# Reshaping a minibinder for the ribonuclease P protein

The target is the ribonuclease P protein component from Candidatus Kinetoplastibacterium.

Target sequence: MRVENKRAKFPTEARLHSHSEFQAVLNGKILSRGIFFSVKAADPVCAIKKSQSNSRLGLVFSKKFAHKAVVRNLIKRIIRESFRKNRHIMPINDYVVRLHSKITITSLIEIKKIAAIEINNHFYKISRCKTY

Starting binder sequence: QSIFDRLYDAFEEYDDIDLEVFKEVLRRVGVDASDEEAERIFEKAQKILKGQDYEDYDKTVYASLAAEYYREQKRREEANQ

Predicted structure:
């Protein structure tokens, strides 16, 4: 097995690659929902067998909830970095993070802080394999 | 680096992807498609997206469909040898 090198970029094996992969996750149930984001997974139970694959991430952001590209890129980067740090302790699954509420905060510093806190809480809760 | 990854990375350089951006990315990455073929692929992607203006998900759809087209064309080229 190849030695894994940690990189700043979000690795290709950590992202969803097709519409059908996104649809499989979107047809699932919400695992965690906060003020701005919800997280769904393809398989409904944490004990699902995906023994060989890494967990993967997709993002579903309607631009109506964040009109400015700088805001969307900031949030995307925050979520991807949090996932990269947490994916090895999360159940192996395909995940989608959905932006479901309009971001009315204008400060990029404030947006960064709030988004990071929320998504880290989501991934932490999921890593504990809770069945709420 | 797979054809999907090359396409996805190229699409990520753009904030908005219209038909002209879609055709430019195919050309730059090396997906050989006529204007008519590119328009057909783009229209299929638009049907999947249902006209909604998504971030990231849209790029995956565009890259996935263009990659499928590329792989089909490569199979046809190999069959002609």
């Amino acid at each position: 097995m190849r030695v894994e090198n940690k990189r700043a970029k979000f690795p290709t094996e950590a992202r969803l690659h097709s519409h059908s992969e996104f649809q499989a996750v979107l047809n699932g149930k919400i695992l965690s929902r906060g003020i701005f984001f919800s997280v769904k997974a393809a398989d409904p139970v944490c004990a699902i067998k995906k023994s060989q694959s890494n967990s993967r991430l997709g993002l579903v952001f309607s631009k109506k909830f964040a009109h400015k590209a700088v805001v969307r890129n900031l949030i995307k980067r925050i979520i991807r970095e949090s996932f990269r740090k947490n994916r090895h302790i999360m159940p192996i699954n395909d995940y989608v993070v959905r932006l479901h509420s309009k971001i009315t905060i204008t400060s990029l510093i404030e947006i960064k802080k709030i988004a990071a806190i929320e998504i880290n809480n989501h991934f932490y809760k999921i890593s504990r394999c809770k069945t709420y | 680096q797979s054809i999907f990854d090359r396409l996805y990375d190229a699409f990520e350089e753009y904030d908005d992807i219209d038909l002209e951006v879609f055709k430019e990315v195919l050309r730059r990455v090396g997906v050989d498609a006529s204007d008519e073929e590119a328009e057909r692929i783009f229209e299929k992607a638009q049907k999947i997206l249902k006209g909604q203006d998504y971030e990231d998900y849209d790029k995956t759809v565009y890259a996935s469909l263009a990659a499928e087209y590329y792989r089909e064309q490569k199979r046809r080229e190999e069959a002609n040898q």

Every structure and binding outcome described here is a computational prediction, not a measurement.

## The helices facing target H17

The first candidate changes the binder with T60→S, and here's the takeaway: predicted binding deteriorates sharply. In helix 4, the threonine nestles against target H17, S18 and F22. Serine keeps the hydroxyl but lacks the methyl group, which may be needed to fill this spot. That is only an inference, since the candidate cannot be placed reliably on the target. The starting design remains the parent sequence, the best so far and the basis for the next change.

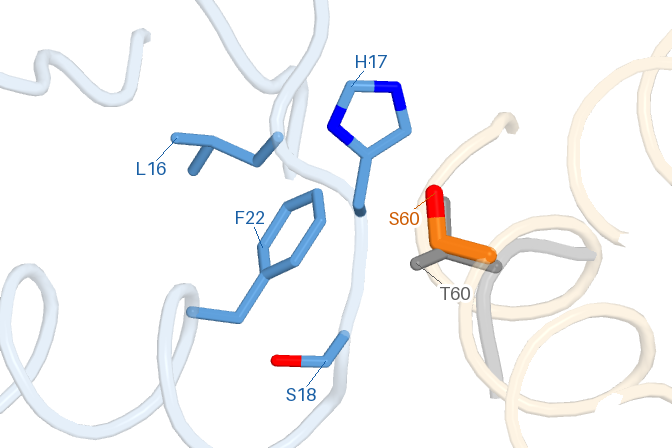
T60→S near target H17, S18 and F22, with the old side chain in gray, the new one in orange and target residues in blue. Only one of the repeated predictions is pictured each time, with dashes for its possible hydrogen bonds; the text counts only contacts that most of the models share.

What T60→I does to modelled binding, relative to the parent sequence, is reduce it. Isoleucine still meets target S18 and F22 but loses H17, and binder E12 gives up its salt bridge to target R80. With both a smaller and a larger residue faring worse, the site seems to suit threonine's particular size and mix of polar and nonpolar groups.

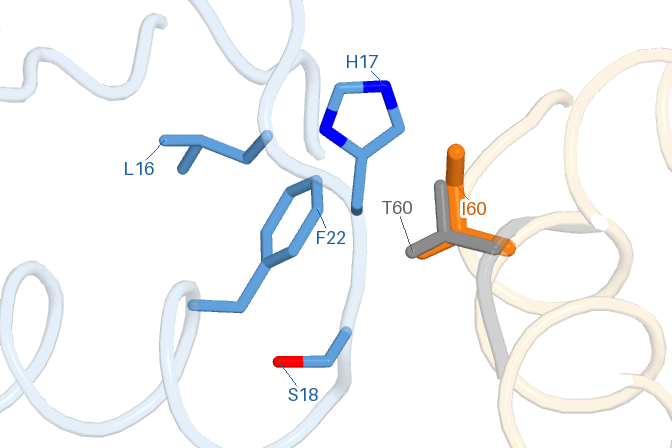
T60→I beside target H17, S18 and F22.

Engineered into the parent sequence, F4→V is predicted to preserve binding. The phenylalanine in helix 1 leans against target H17, whereas valine only grazes it, so the large ring apparently contributes little. A tie does not replace the parent sequence, and valine is not carried forward.

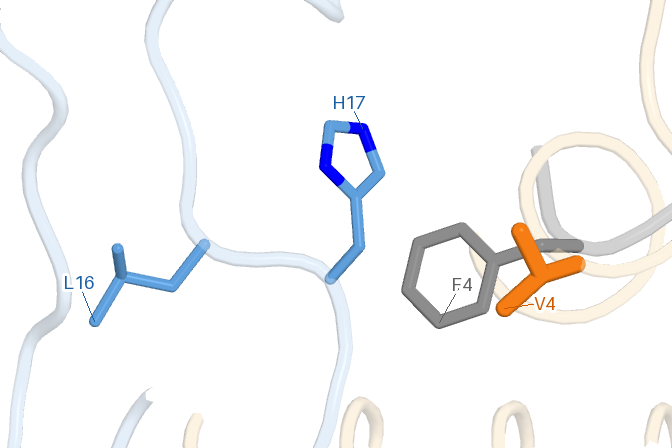
F4→V with target L16 and H17.

## The loops and the neighboring helix 4

Under E55→D, computed affinity for the target goes up. Both versions of this loop residue form a backbone hydrogen bond with target F61 and salt bridges with R72 and K76. Aspartate, one carbon shorter, trades close contact with target F61 for K63 and K76, perhaps seating its negative charge more snugly among the basic side chains. Binder E12 loses its bridge to target K76, but the balance is favorable, and D55 joins the parent sequence.

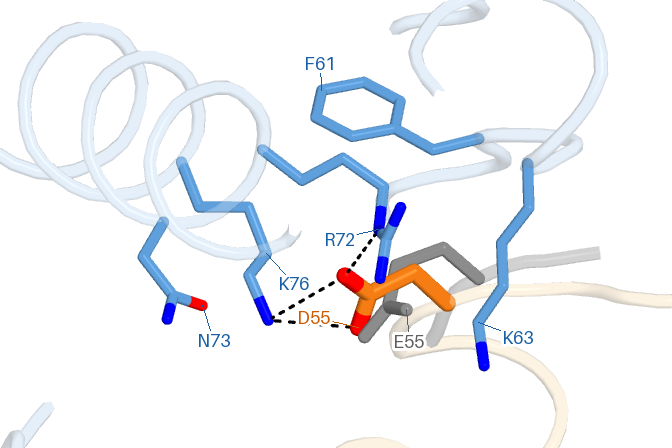
E55→D among target F61, K63, R72 and K76.

Next comes Y14→R, whose predicted binding is on par with that of the parent sequence. Neither side chain makes lasting contact with the target from this loop position, which probably explains the tolerance. Neighboring binder D15 loses its salt bridge to target K63 at no evident cost.

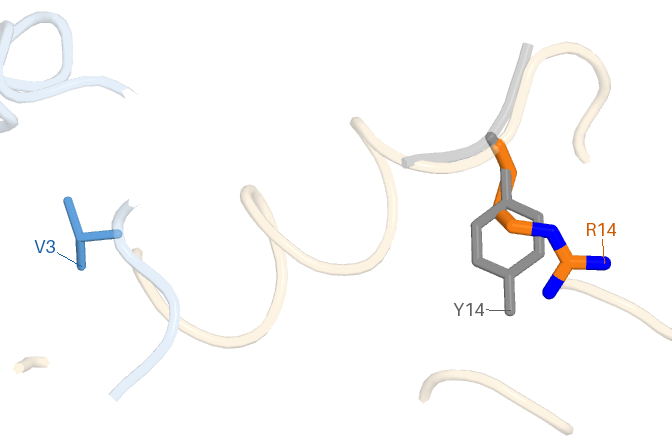
Y14→R shown with target V3.

Per the model, S64→N probably leaves recognition of the target intact. The serine in helix 4 hydrogen-bonds to the backbone of target H17 and rests against S18. Asparagine, also polar, does both jobs, and its extra contact with target H17 brings no clear benefit.

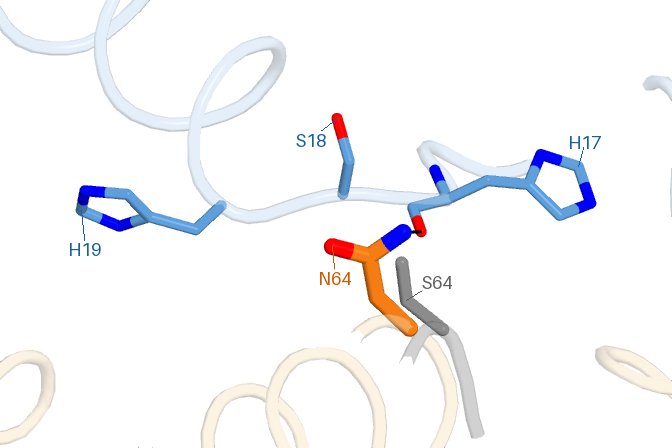
S64→N alongside target H17, S18 and H19.

Here's the takeaway for D15→V: predicted binding falls steeply. The loop aspartate has a backbone hydrogen bond with target K63 and salt bridges to K63 and R72. Valine loses all of these and instead pairs its backbone with that of target M1. Swapping an acid for a branched, oily side chain may alter how the loop meets this basic surface.

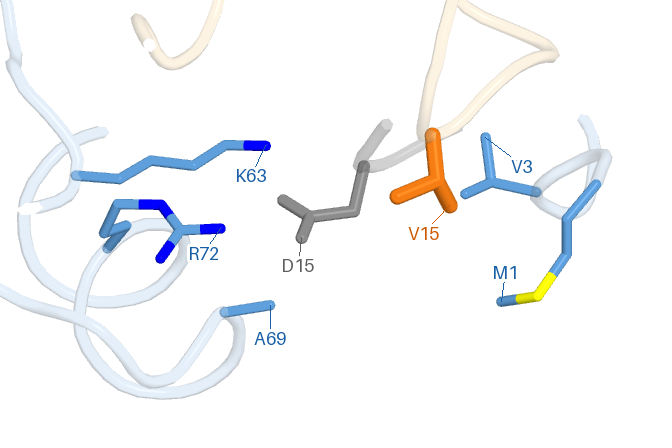
D15→V with target M1, K63, A69 and R72.

What D55→P does to modelled binding is reduce it drastically. Proline still touches target K63 and R72, but it has no charge for the salt bridges to R72 and K76. It also lacks a backbone NH, and the hydrogen bond with target F61 disappears. Binder D15 loses its bonds to target K63 too. These losses likely outweigh the new contacts made by binder D56 and Y57.

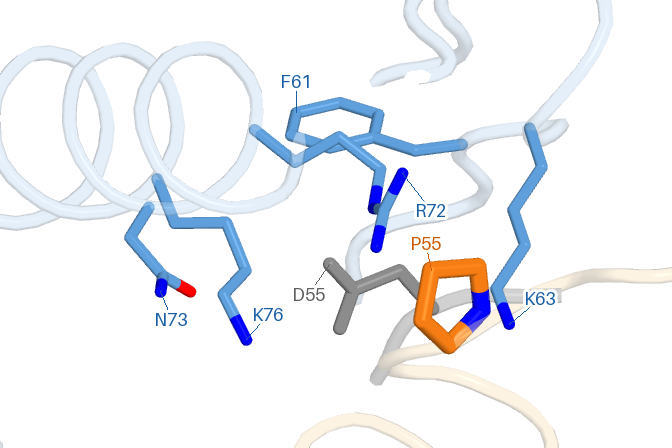
D55→P amid target F61, K63, R72 and K76.

## Helix 3 and target H19

Built into the parent sequence, I48→L tightens predicted binding. Both isomers lie against target H19 from helix 3, so the visible differences are elsewhere: binder V61 now reaches target H19, binder Y57 hydrogen-bonds to target Q23, and binder E12 pairs with target R7. Leucine branches farther from the backbone, which may let nearby helix 4 settle more comfortably. L48 is carried forward alongside D55.

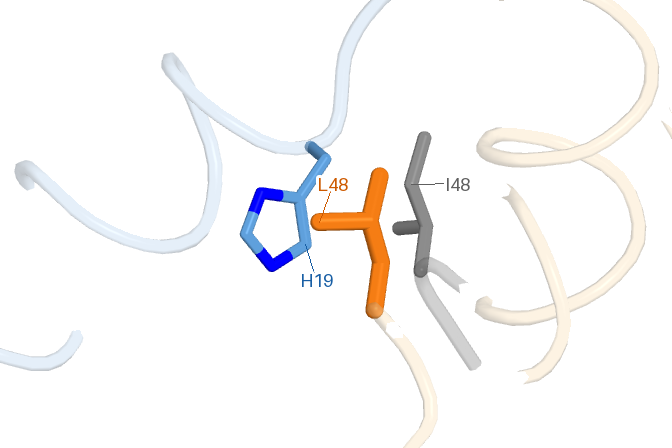
I48→L next to target H19.

## Around the target's strand and basic residues

Under E13→D, expected affinity holds steady. This helix 1 residue has no persistent partner on the target before or after the change. Shortening it keeps the negative charge and seems to leave the interface undisturbed.

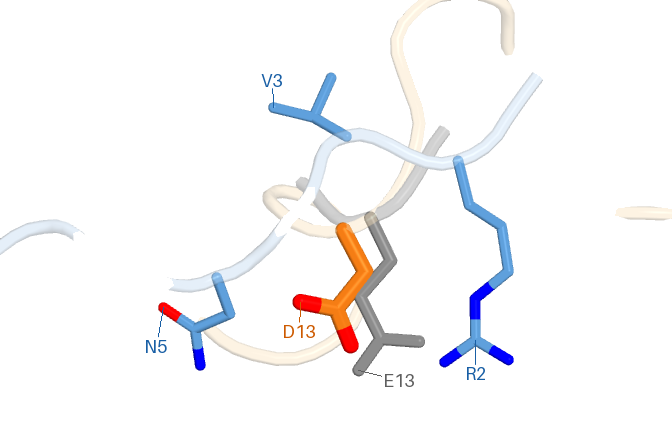
E13→D shown with target R2, V3 and N5.

The next candidate is Y54→H, and its computed binding matches that of the parent sequence. The loop tyrosine lies across V60 and S62 on a target strand, and histidine's smaller ring covers both while adding F61. Elsewhere, binder Y57 gains a backbone hydrogen bond with target L59, while binder E12 and D15 lose bridges to target R7 and K63, respectively. The gains and losses may simply cancel.

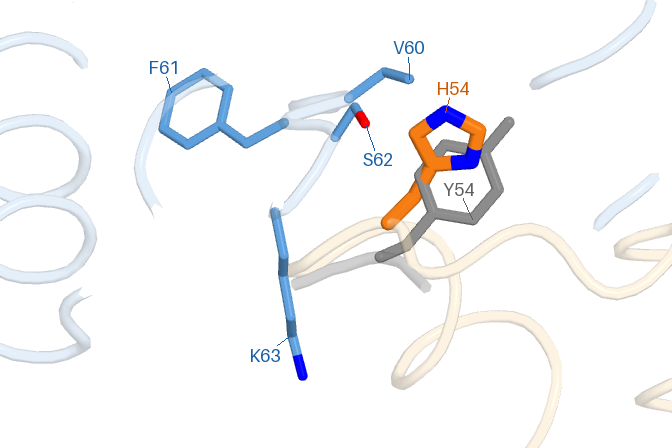
Y54→H beside target V60, F61 and S62.

According to the model, D16→Q probably leaves recognition unchanged. The loop aspartate forms a salt bridge with target K63, which neutral glutamine merely brushes, and binder E12 lets go of target R7. The acid at position 16 may be dispensable because other binder acids sit close to the same lysine.

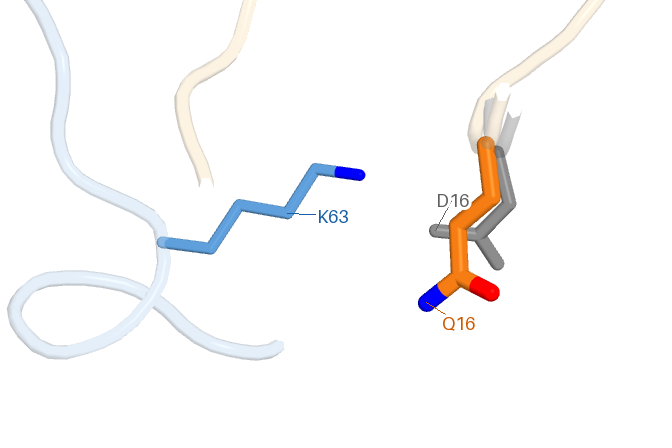
D16→Q near target K63.

For E12→T, the takeaway is that predicted binding holds steady. Glutamate reaches from helix 1 to form salt bridges with target R7 and R80, while the short threonine makes no sustained contact. An unfavorable approach between binder K59 and target K76, both positive, also goes away. That relief may offset the loss, or the bridges may be worth little.

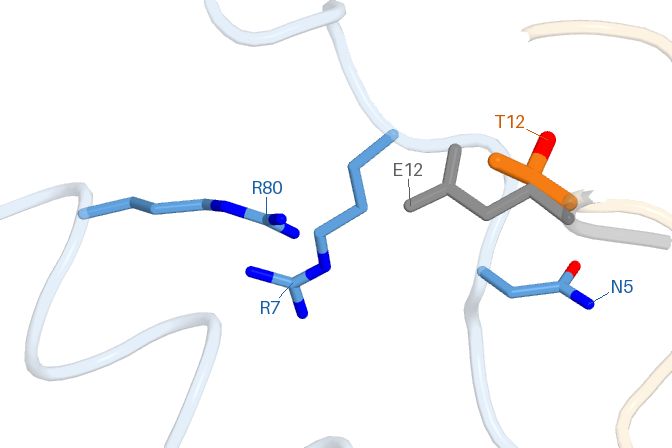
E12→T with target N5, R7 and R80.

What Y54→F does to computed binding is essentially nothing. Without its hydroxyl, the ring stays against target V60 but loses S62, and binder E12 again parts from target R7. Tyrosine, histidine and phenylalanine perform alike, suggesting that a ring over target V60 is enough here.

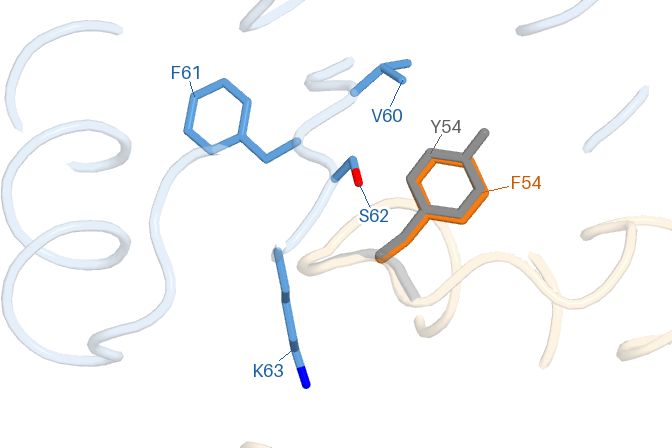
Y54→F alongside target V60, F61 and S62.

Introduced into the parent sequence, D15→I is predicted to loosen binding. Isoleucine retains the backbone hydrogen bond with target K63 and touches A69, but cannot form the salt bridges to K63 and R72. Both hydrophobic replacements at this position do poorly, consistent with a preference for an acid. The surviving backbone bond may explain why isoleucine costs less than valine, though the two have different parent sequences.

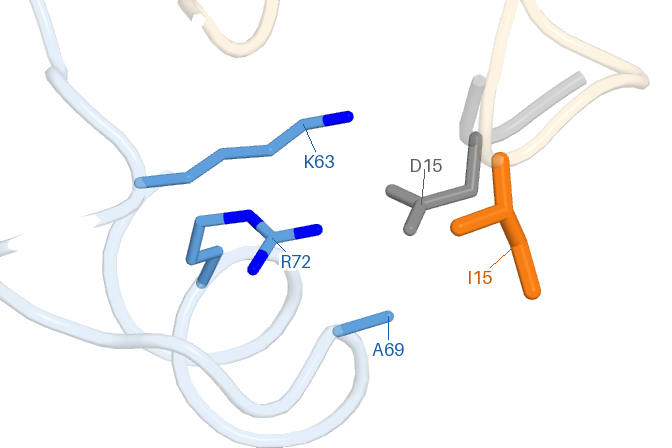
D15→I near target K63, A69 and R72.

Under D55→L, modelled affinity goes down. Leucine keeps the backbone hydrogen bond with target F61 and sits against F61 and R72, but the salt bridges to R72 and K76 are gone. Binder D53 also loses its backbone pairing with target K63, and new contacts from binder D9 and D56 do not make up the difference. Set beside proline's larger drop, this suggests that charge and backbone bonding both matter.

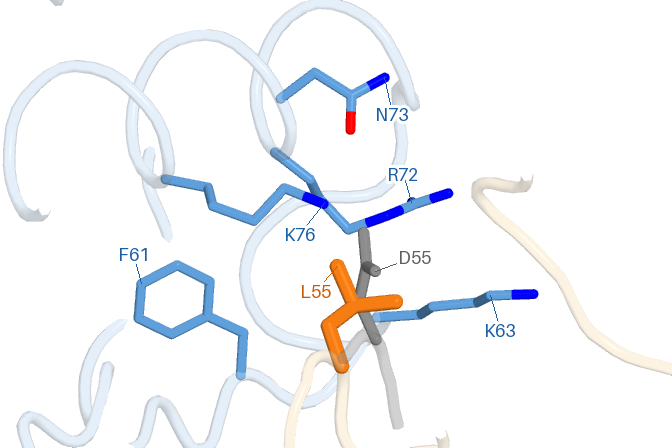
D55→L among target F61, K63, R72 and K76.

## The target loop from R15 to S18

The candidate assessed here is F4→N, and its predicted binding is stronger than that of the parent sequence. Phenylalanine only rests against target H17. Asparagine keeps that contact and adds hydrogen bonds to target R15 and the backbone of H17. Since valine makes no difference here, the gain plausibly comes from the polar amide rather than smaller size. It comes even though binder D15 loses its salt bridges and binder S64 its hydrogen bond to target H17. N4 enters the parent sequence.

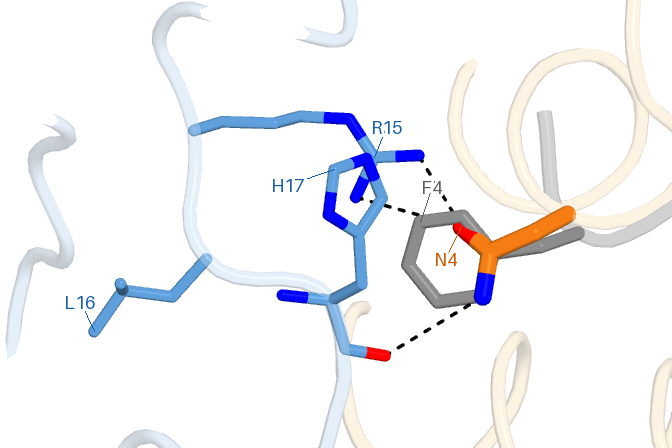
F4→N beside target R15, L16 and H17.

Per the model, S64→A probably preserves recognition of the target. In this parent sequence the serine simply touches target S18, which alanine can do without a hydroxyl. Binder L48 and D56 gain hydrogen bonds to target H19 and L59, respectively, while binder N4 fits less closely against target H17. With no net advantage, serine stays.

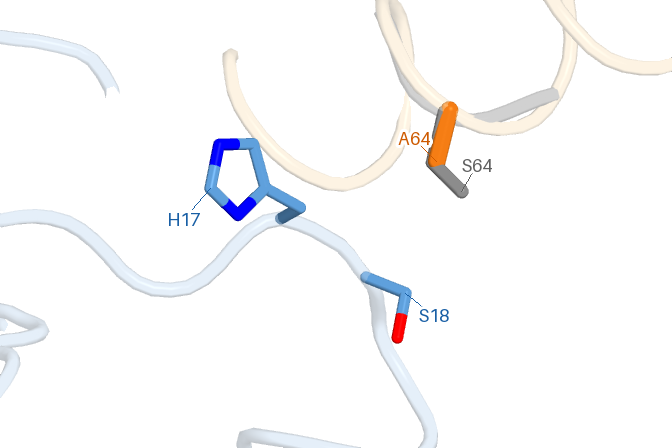
S64→A with target H17 and S18.

## The whole interface

The best design overall combines E55→D, I48→L and F4→N. It is predicted to bind far better than the starting design, and its interface is modelled with confidence.

Final binder sequence: QSINDRLYDAFEEYDDIDLEVFKEVLRRVGVDASDEEAERIFEKAQKLLKGQDYDDYDKTVYASLAAEYYREQKRREEANQ

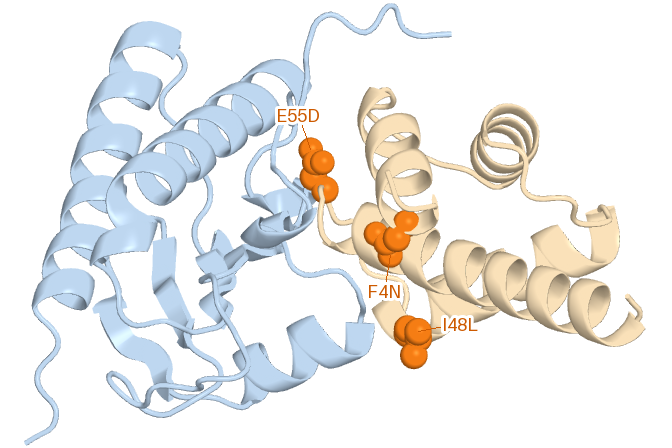
The whole final complex, with the target in pale blue, the binder in pale orange and side chains that differ from the start as orange spheres.

The predictions favor a binder that lays an acidic loop along the target's strand and nearby basic residues. Binder position 55 is central: aspartate does best, pairing its backbone with target F61 and its charge with R72 and K76. Aspartate is also preferred at binder position 15, although its salt bridges are absent from the final design and so cannot be the whole explanation.

Around target R15 to F22, the predictions reward close fit and well-placed polar groups. That means threonine at binder position 60, leucine at 48 against target H19, and a hydrogen-bonding asparagine at binder position 4. Binder Y8, D53, D56 and Y57 also contact the target, but their importance is untested.

There is more freedom at binder position 54, which accepts each ring tried, and at 64, which accepts serine, asparagine or alanine. Positions 12, 13, 14 and 16 each tolerate the change tested, even where it removes a salt bridge. What the predictions advise against is putting branched hydrophobic residues at binder positions 15 or 55, placing proline at 55, and replacing T60 with either the smaller serine or the bulkier isoleucine.